Designing a nanobody against a Dopa 4,5-dioxygenase family protein

The surface this nanobody covers combines histidine-bearing strands, loops with aromatic and charged side chains, and parts of helices. It belongs to our target, a Dopa 4,5-dioxygenase family protein from Bacteriovoracales. The structures and binding effects described here are all computed rather than measured, so they may be mistaken.

Target sequence: MNITVLDYHVHLYYDENSIEFAKDLAHRCKEKFPIEIWHFHEKFVGPHPMWSVQLSVQTADFGRVFEWITLNHKHLIVFTHPNTGDDLLDHTDHAIWLGKSLDLNIDIFKKA

Starting nanobody: EVQLVESGGGLVEAGGSLRLSCVASGLGKYIQLLAWFRQVPGQEREFVSHIRRSSSNTYYADSVKGRFTISRDNAKNAMYLQMNELKPDDTAVYYCAATHGEFLVSPDDEDDLFWGQGTQVTVSS

Here is the predicted structure of the unmutated complex.
């Protein structure tokens, strides 16, 4: 098996009531670890069924970052996956959920 | 900083071909999706095609499928768009775009888009 993990994507899901907690969590994470925080969406983007922000995490840091997020995410749903270049597998077989799982709009990856 | 520079635009007769190039710098490891969009004055930017840097996954707008081919050269940090069977309706400014996102078929799909300056393609009848 020669699949390479280029990085990990950690998506924090939120709504209008929890977005401020999500921002605080993401920024506290960045204070401790060298992650990248992207845009805090207030709309549905890509396959995501809730508002979300993507955190990009290097493979070397993933263990410590994911441990910290697992212990601190409280009520947020967190969707995590590796970035292997196979978007369908990364959003299905390689998916990691904290809190609960949601139905992603994966059909966008099937029509490539 | 991310910089995207398009080239290869020009004037061509209908039925002809052009090859656009986009040379990227400053992408780092996290920006993995490269795309072509096009714009006619007075209209919104329209998706043309996208490609991932890490795989051969490609995606095309229906209006160009079968006529356009997107490709990349990771050693040169370059993306290409081979445009065949050009029609007057293909006349537009073509933009290279880049994102960390996983899917891009509209400018609204991702707010963290990086854009080039554009290259004009004009197809005469």
């Amino acid at each position: 098996m020669n699949i390479t993990v280029l990085d990990y994507h950690v998506h924090l899901y939120y709504d209008e009531n929890s977005i401020e907690f999500a921002k605080d969590l993401a920024h506290r994470c960045k204070e401790k670890f060298p992650i990248e925080i992207w845009h805090f969406h207030e709309k549905f983007v890509g396959p995501h069924p809730m508002w979300s922000v993507q955190l990009s995490v290097q493979t070397a840091d993933f263990g410590r970052v994911f441990e910290w997020i697992t212990l601190n995410h409280k009520h947020l749903i967190v969707f995590t996956h590796p970035n292997t270049g196979d978007d369908l597998l990364d959003h299905t077989d390689h998916a990691i959920w904290l809190g609960k799982s949601l139905d992603l709009n994966i059909d966008i990856f099937k029509k490539a | 900083e991310v910089q995207l520079v398009e080239s290869g635009g020009g004037l061509v007769e209908a039925g002809g071909s052009l090859r656009l190039s986009c040379v990227a710098s400053g992408l780092g490891k996290y920006i993995q999706l490269l795309a072509w969009f096009r714009q006619v004055p007075g209209q919104e930017r329209e998706f043309v095609s996208h490609i991932r840097r890490s795989s051969s996954n490609t995606y095309y707008a229906d209006s160009v499928k079968g006529r356009f081919t997107i490709s990349r050269d990771n050693a040169k940090n370059a993306m290409y768009l081979q445009m065949n069977e050009l029609k007057p309706d293909d006349t537009a400014v073509y933009y290279c775009a880049a994102t960390h996102g996983e899917f891009l078929v509209s400018p609204d799909d991702e707010d963290d888009l990086f854009w080039g300056q554009g290259t004009q393609v004009t197809v005469s009848s």

Residues are numbered sequentially along each chain, with no antibody numbering scheme. Every substitution is in one of the binder's loops, CDR1, CDR2 or CDR3. Each variant is made from, and compared with, the baseline, meaning the best design so far.

1. With Y to H at position 30, the predicted association of binder and target deteriorates. The binder's Y30, in CDR1, rests against target D7, E36, W38 and S56, whereas the histidine variant has no reliable modelled pose. A smaller, more polar ring may cover this patch less well.

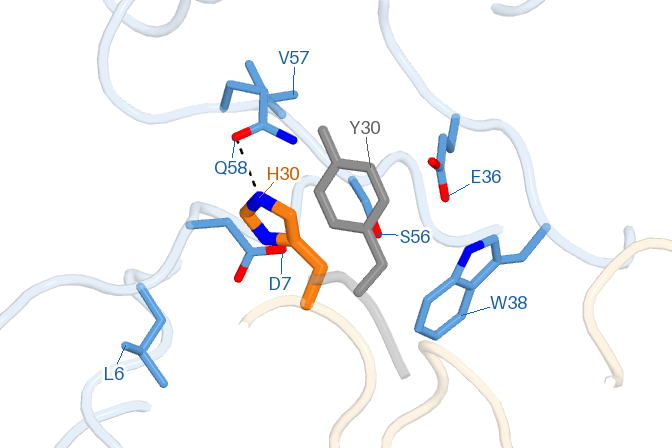
Y to H at position 30 near target D7, E36, W38 and S56, with the old side chain gray, the new one orange and target residues blue. Only one of the repeated predictions is pictured each time, with dashes for its possible hydrogen bonds; the text goes by what most predictions agree on, which may be fewer bonds.

2. Next comes Y to D at position 59; relative to the baseline, predicted binding weakens. This CDR2 tyrosine has no steady target contact, yet with aspartate the binder's placement becomes uncertain. The contacts do not explain the loss.

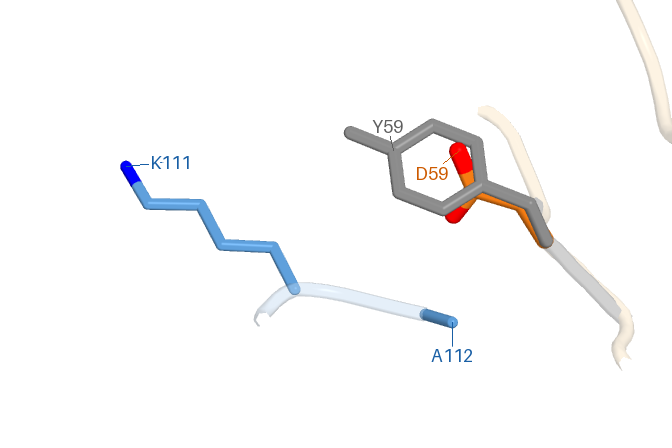
Y to D at position 59, overlaid on the earlier pose, near target K111 and A112.

3. For the variant with K to R at position 29, binding is predicted to stay about the same. Both long, positive side chains lie against target Q58, so they appear interchangeable at this CDR1 site. The baseline keeps lysine.

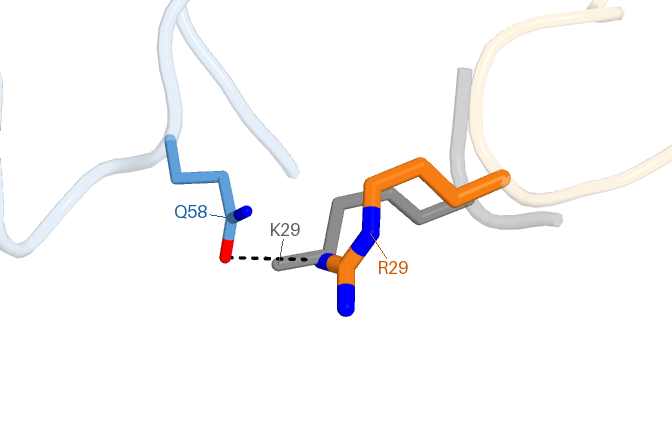
K to R at position 29 beside target Q58.

4. E to H at position 102 is computed to be unfavorable for binding. The binder's E102, in CDR3, hydrogen bonds to target H9, H81 and H91 and touches F109. The histidine variant finds no convincing pose. A carboxylate is a good hydrogen-bond acceptor for clustered histidines, and a mostly neutral ring probably cannot stand in for it.

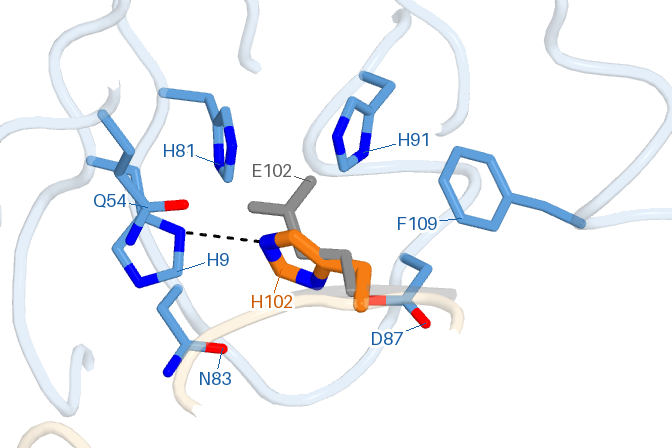
E to H at position 102 among target H9, H81, H91 and F109.

5. Swapping D to Y at position 108 is expected to make a stronger binder. The CDR3 aspartate has a backbone hydrogen bond to target K43, while the tyrosine has no steady contact. Elsewhere, binder Y30 gains target Q58, and binder F103 gains target F109. Binder R52 trades packing on target D87 for G85, which binder S55 releases. The benefit may therefore come from a slight resettling of the loops. This variant becomes the baseline.

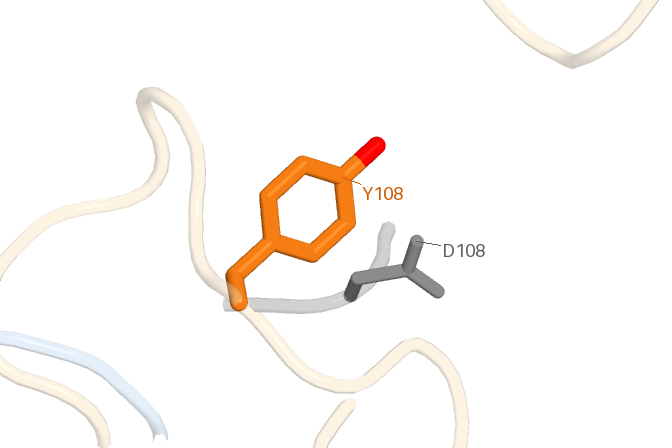
D to Y at position 108, with the old binder overlaid on the new pose and no target residue near enough to draw.

6. With Y to R at position 30, the modelled association deteriorates sharply. The binder's tyrosine now spans target D7, E36, W38, S56 and Q58, and the arginine variant cannot be placed reliably. Nearby acids might seem to invite a positive charge, but a flexible chain apparently fails to replace the broad ring.

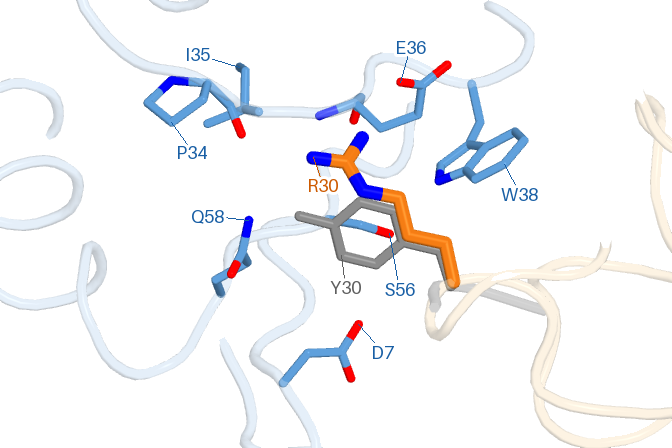
Y to R at position 30, overlaid on the earlier pose, near target D7, E36, W38, S56 and Q58.

7. Now take L to R at position 113; against the baseline, predicted binding falls steeply. Neither residue makes steady target contact from this CDR3 site. However, binder P107 loses its packing on target V45 and its backbone hydrogen bond with G46, and binder D109 leaves target K43. The leucine may support the loop shape that presents these residues.

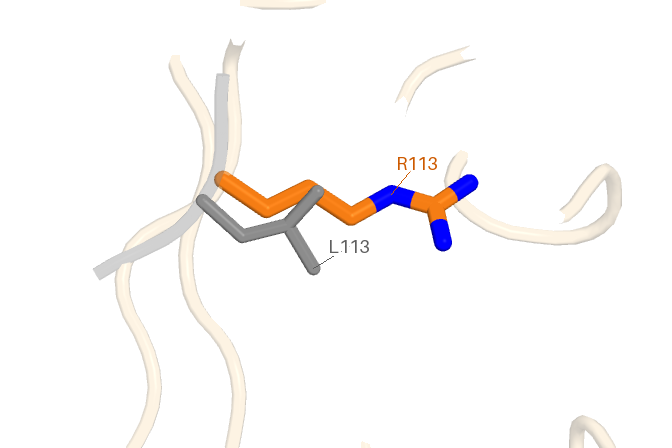
L to R at position 113, with no target residue near enough to draw.

8. For the variant with F to I at position 103, binding probably persists unchanged. Either CDR3 side chain sits against target I108 and F109, suggesting that this greasy patch needs no aromatic partner. Binder K29 also gains a hydrogen bond to target Q58, but the baseline retains phenylalanine.

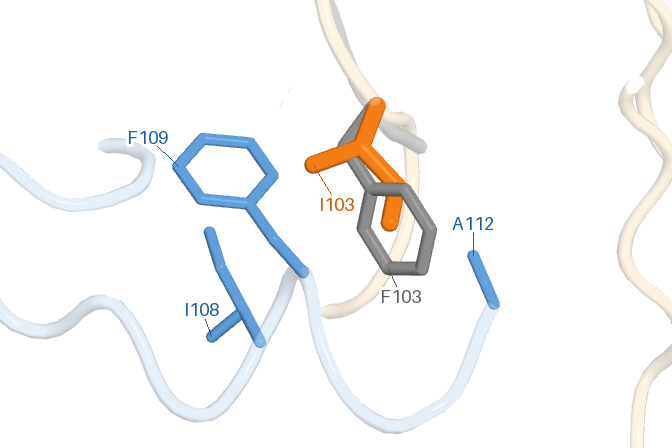
F to I at position 103 against target I108 and F109.

9. E to K at position 102 is predicted to be highly unfavorable for binding. The binder's glutamate hydrogen bonds to target H9, H81 and H91, and the lysine variant lacks a dependable pose. Lysine reverses the charge and offers a donor in place of an acceptor, which again suggests that this cluster prefers a carboxylate.

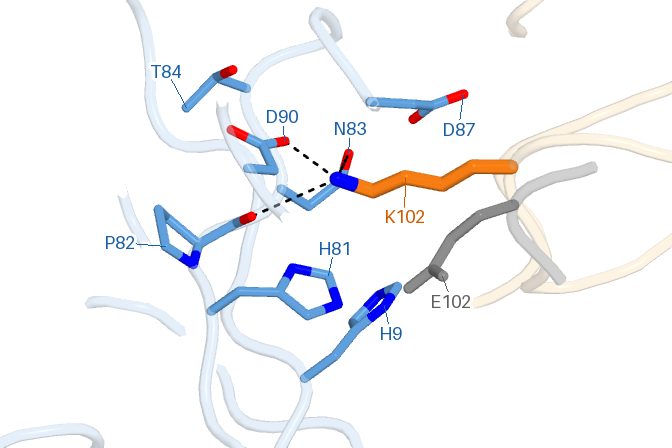
E to K at position 102 near target H9, H81, N83 and D87.

10. Swapping Y to G at position 30 is expected to leave a much weaker binder. Where tyrosine covers target D7, E36, W38, S56 and Q58, glycine only grazes D7. Removing the side chain removes nearly all the packing here, the likely cause of the loss.

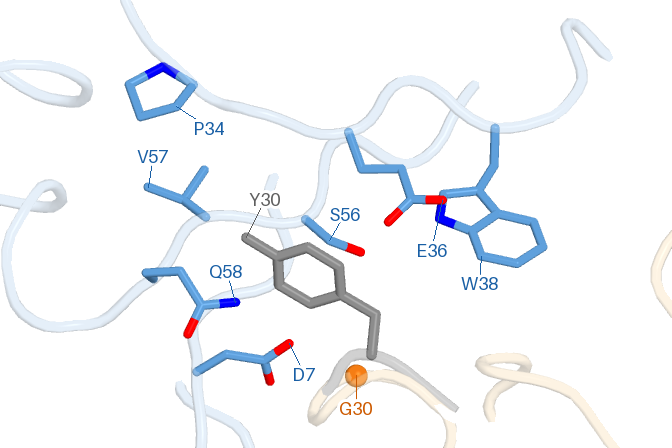
Y to G at position 30 near target D7, E36, W38, S56 and Q58.

11. With Q to E at position 32, the computed association worsens greatly. This CDR1 glutamine hydrogen bonds to target N83, while the glutamate variant settles into no trustworthy pose. The two side chains are nearly the same shape, so the added charge or the lost hydrogen-bond donor is the suspect.

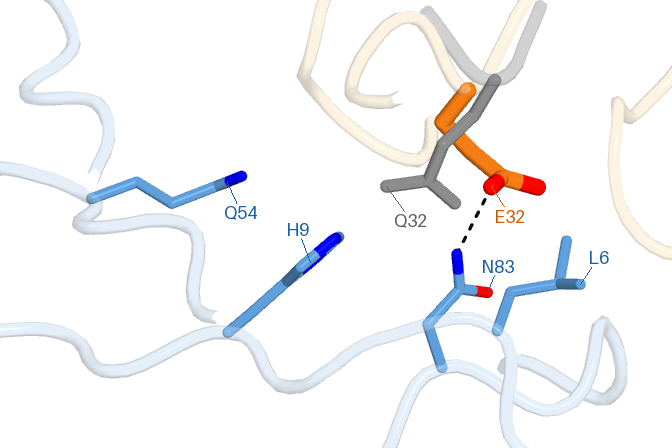
Q to E at position 32 near target L6, H9, Q54 and N83.

12. Consider D to Q at position 112; relative to the baseline, predicted binding drops a long way. The binder's D112, in CDR3, hydrogen bonds to target H41, and with glutamine the complex is poorly defined. The longer, neutral amide may have the wrong reach or charge for this histidine.

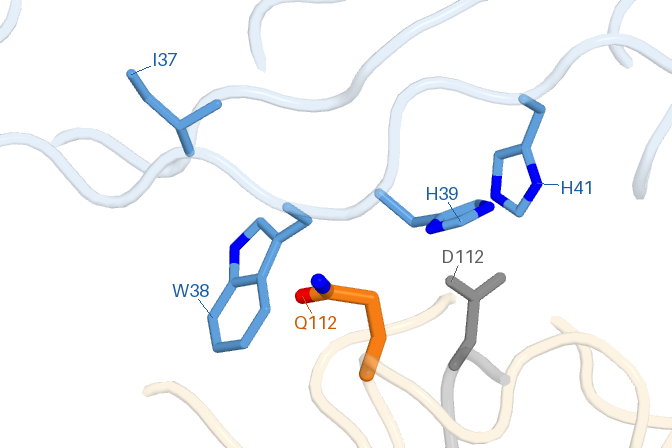
D to Q at position 112 near target W38, H39 and H41.

13. For the variant with H to I at position 100, binding probably deteriorates severely. The CDR3 histidine nestles against target W38 and Q54, but the isoleucine variant yields no credible placement. A flat, polar ring plausibly suits these neighbors better than a branched hydrocarbon does.

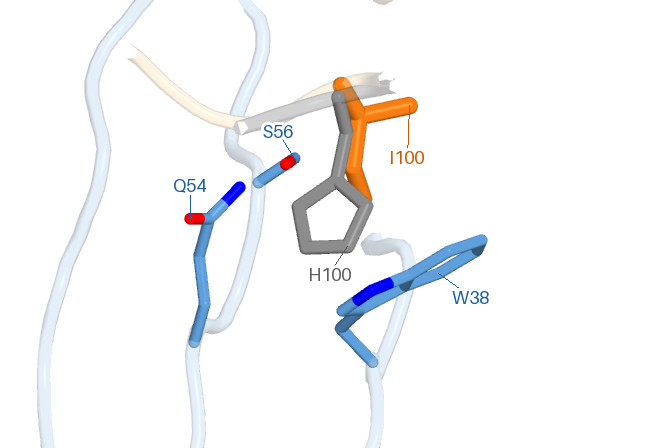
H to I at position 100 near target W38, Q54 and S56.

14. G to V at position 101 is computed to be highly favorable for binding. Neither residue touches the target steadily. Binder D112 gains packing on target H41, binder R52 loses target G85, and binder E102 stops packing on target H91 and lies close to the like-charged D87. These mixed changes hardly explain so large a gain. Valine restricts backbone motion, so it may stiffen CDR3 in a useful shape. The new baseline carries both V101 and Y108.

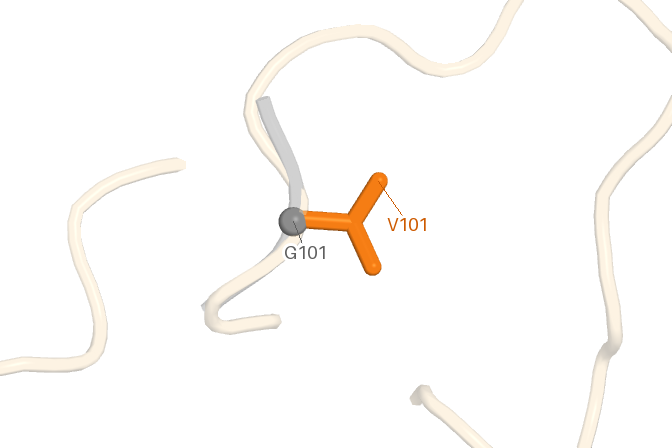
G to V at position 101, with no target residue near enough to draw.

15. Swapping S to I at position 106 is expected to leave a far weaker binder. This CDR3 serine has no steady target contact, yet the isoleucine variant has no well-defined pose. The contacts give no reason, although a bulky, branched residue could distort the loop.

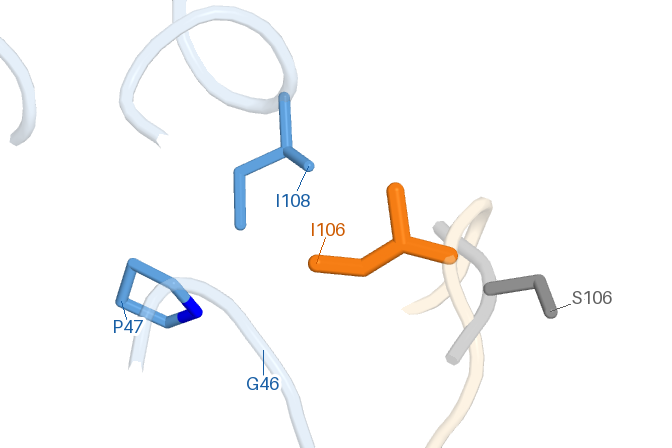
S to I at position 106, overlaid on the earlier pose, near target G46, P47 and I108.

16. With Q to M at position 32, the predicted association seems to hold. In this baseline, the glutamine merely brushes target L6 and N83. Methionine lies against target H9 and N83, and binder R52 regains target G85. Since methionine donates no hydrogen bond, the earlier glutamate result more likely reflects charge. Glutamine stays in the baseline.

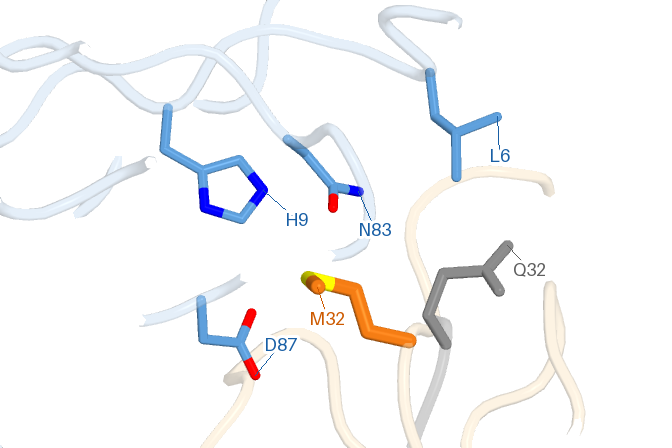
Q to M at position 32 near target L6, H9, N83 and D87.

17. Turn to Y to T at position 30; compared with the baseline, modelled binding declines markedly. The tyrosine covers its usual patch and also hydrogen bonds to the backbone of target Q58. Threonine meets only target W38 and H39, while binder K29 and Y59 lose target Q58 and K111, respectively. A hydroxyl on a short side chain apparently cannot provide the ring's reach.

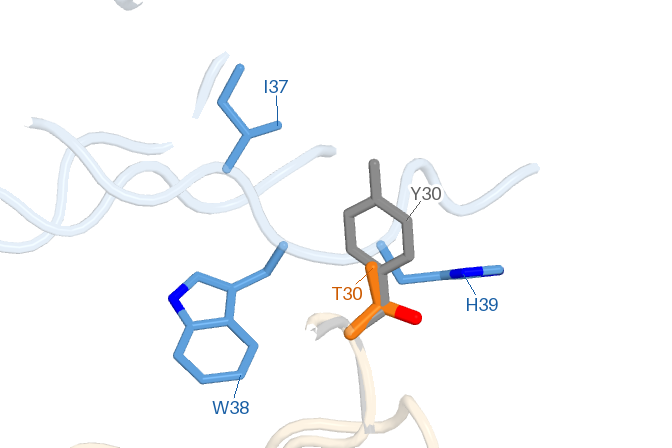
Y to T at position 30, with the old binder overlaid on the new pose, near target I37, W38 and H39.

18. For F to I at position 103, this time alongside V101, binding probably remains much the same. Isoleucine again preserves the contacts with target I108 and F109, though binder Y59 loses target K111. The patch seems to accept either hydrophobic shape, and the baseline keeps phenylalanine.

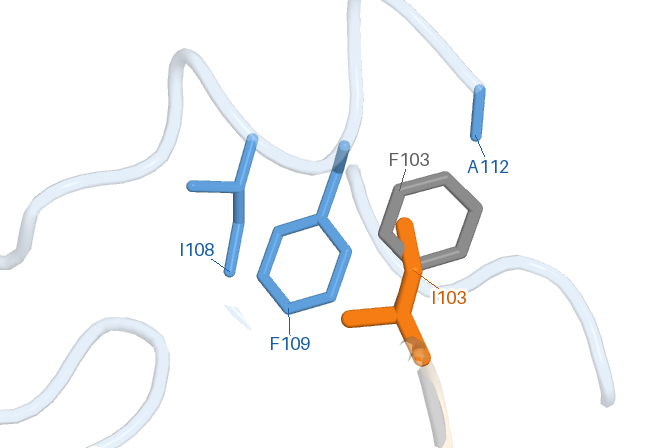
F to I at position 103 beside target I108, F109 and A112.

19. H to F at position 100 is predicted to be very unfavorable for binding. Histidine rests on target W38, whereas phenylalanine meets H39 in a shifted pose. Binder Y30 loses target D7 and its hydrogen bond to Q58, and binder Y59 loses target K111. Taken with the isoleucine result, this suggests that histidine's size or polarity matters, and that an aromatic ring alone is insufficient.

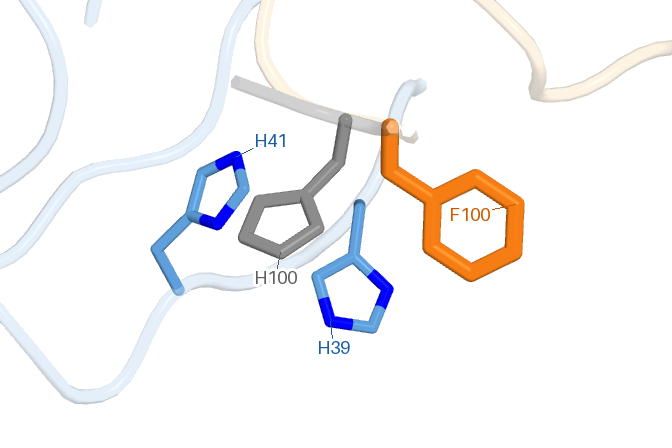
H to F at position 100, with the old binder overlaid on the new pose, near target H39 and H41.

The best design overall is variant 14, combining D to Y at position 108 with G to V at position 101. It is predicted to bind far better than the starting nanobody, with moderate confidence in the modelled interface.

Final nanobody: EVQLVESGGGLVEAGGSLRLSCVASGLGKYIQLLAWFRQVPGQEREFVSHIRRSSSNTYYADSVKGRFTISRDNAKNAMYLQMNELKPDDTAVYYCAATHVEFLVSPYDEDDLFWGQGTQVTVSS

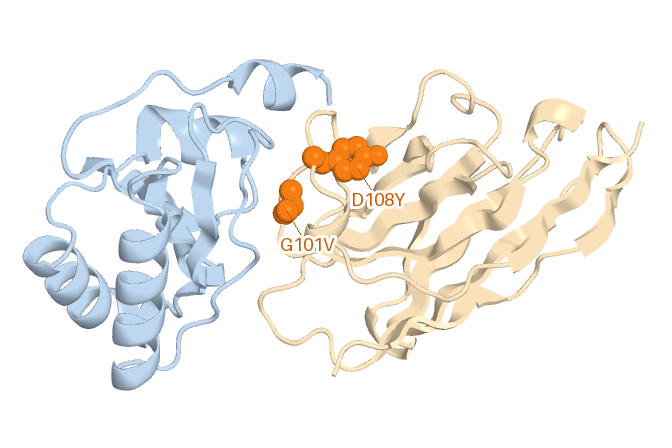
The whole final complex, with the target pale blue, the binder pale orange and the side chains that differ from the start as orange spheres.

For this target, the predictions favor tyrosine at binder position 30, spread across target D7, E36, W38, S56 and Q58, and histidine at 100 against target W38. They favor acids facing the target's histidines: binder E102 at H9 and H81, and binder D112 at H41. Position 103 suits a hydrophobic side chain, F or I, against target I108 and F109. Position 29 accepts K or R, and position 32 accepts neutral Q or M. The final model also has salt bridges from binder R52 to target D87 and from binder D109 to target K43, though neither binder residue is varied here.

The predictions also favor V101 and Y108, which may act through the shape of CDR3, as neither steadily touches the target. They argue against a smaller or positively charged residue at binder position 30, a purely hydrophobic one at 100, loss of the acid at 102 or 112, and an added acid at 32 or 59. Isoleucine at 106 and arginine at 113 are disfavored too, so a loop position without target contacts is not necessarily free to change.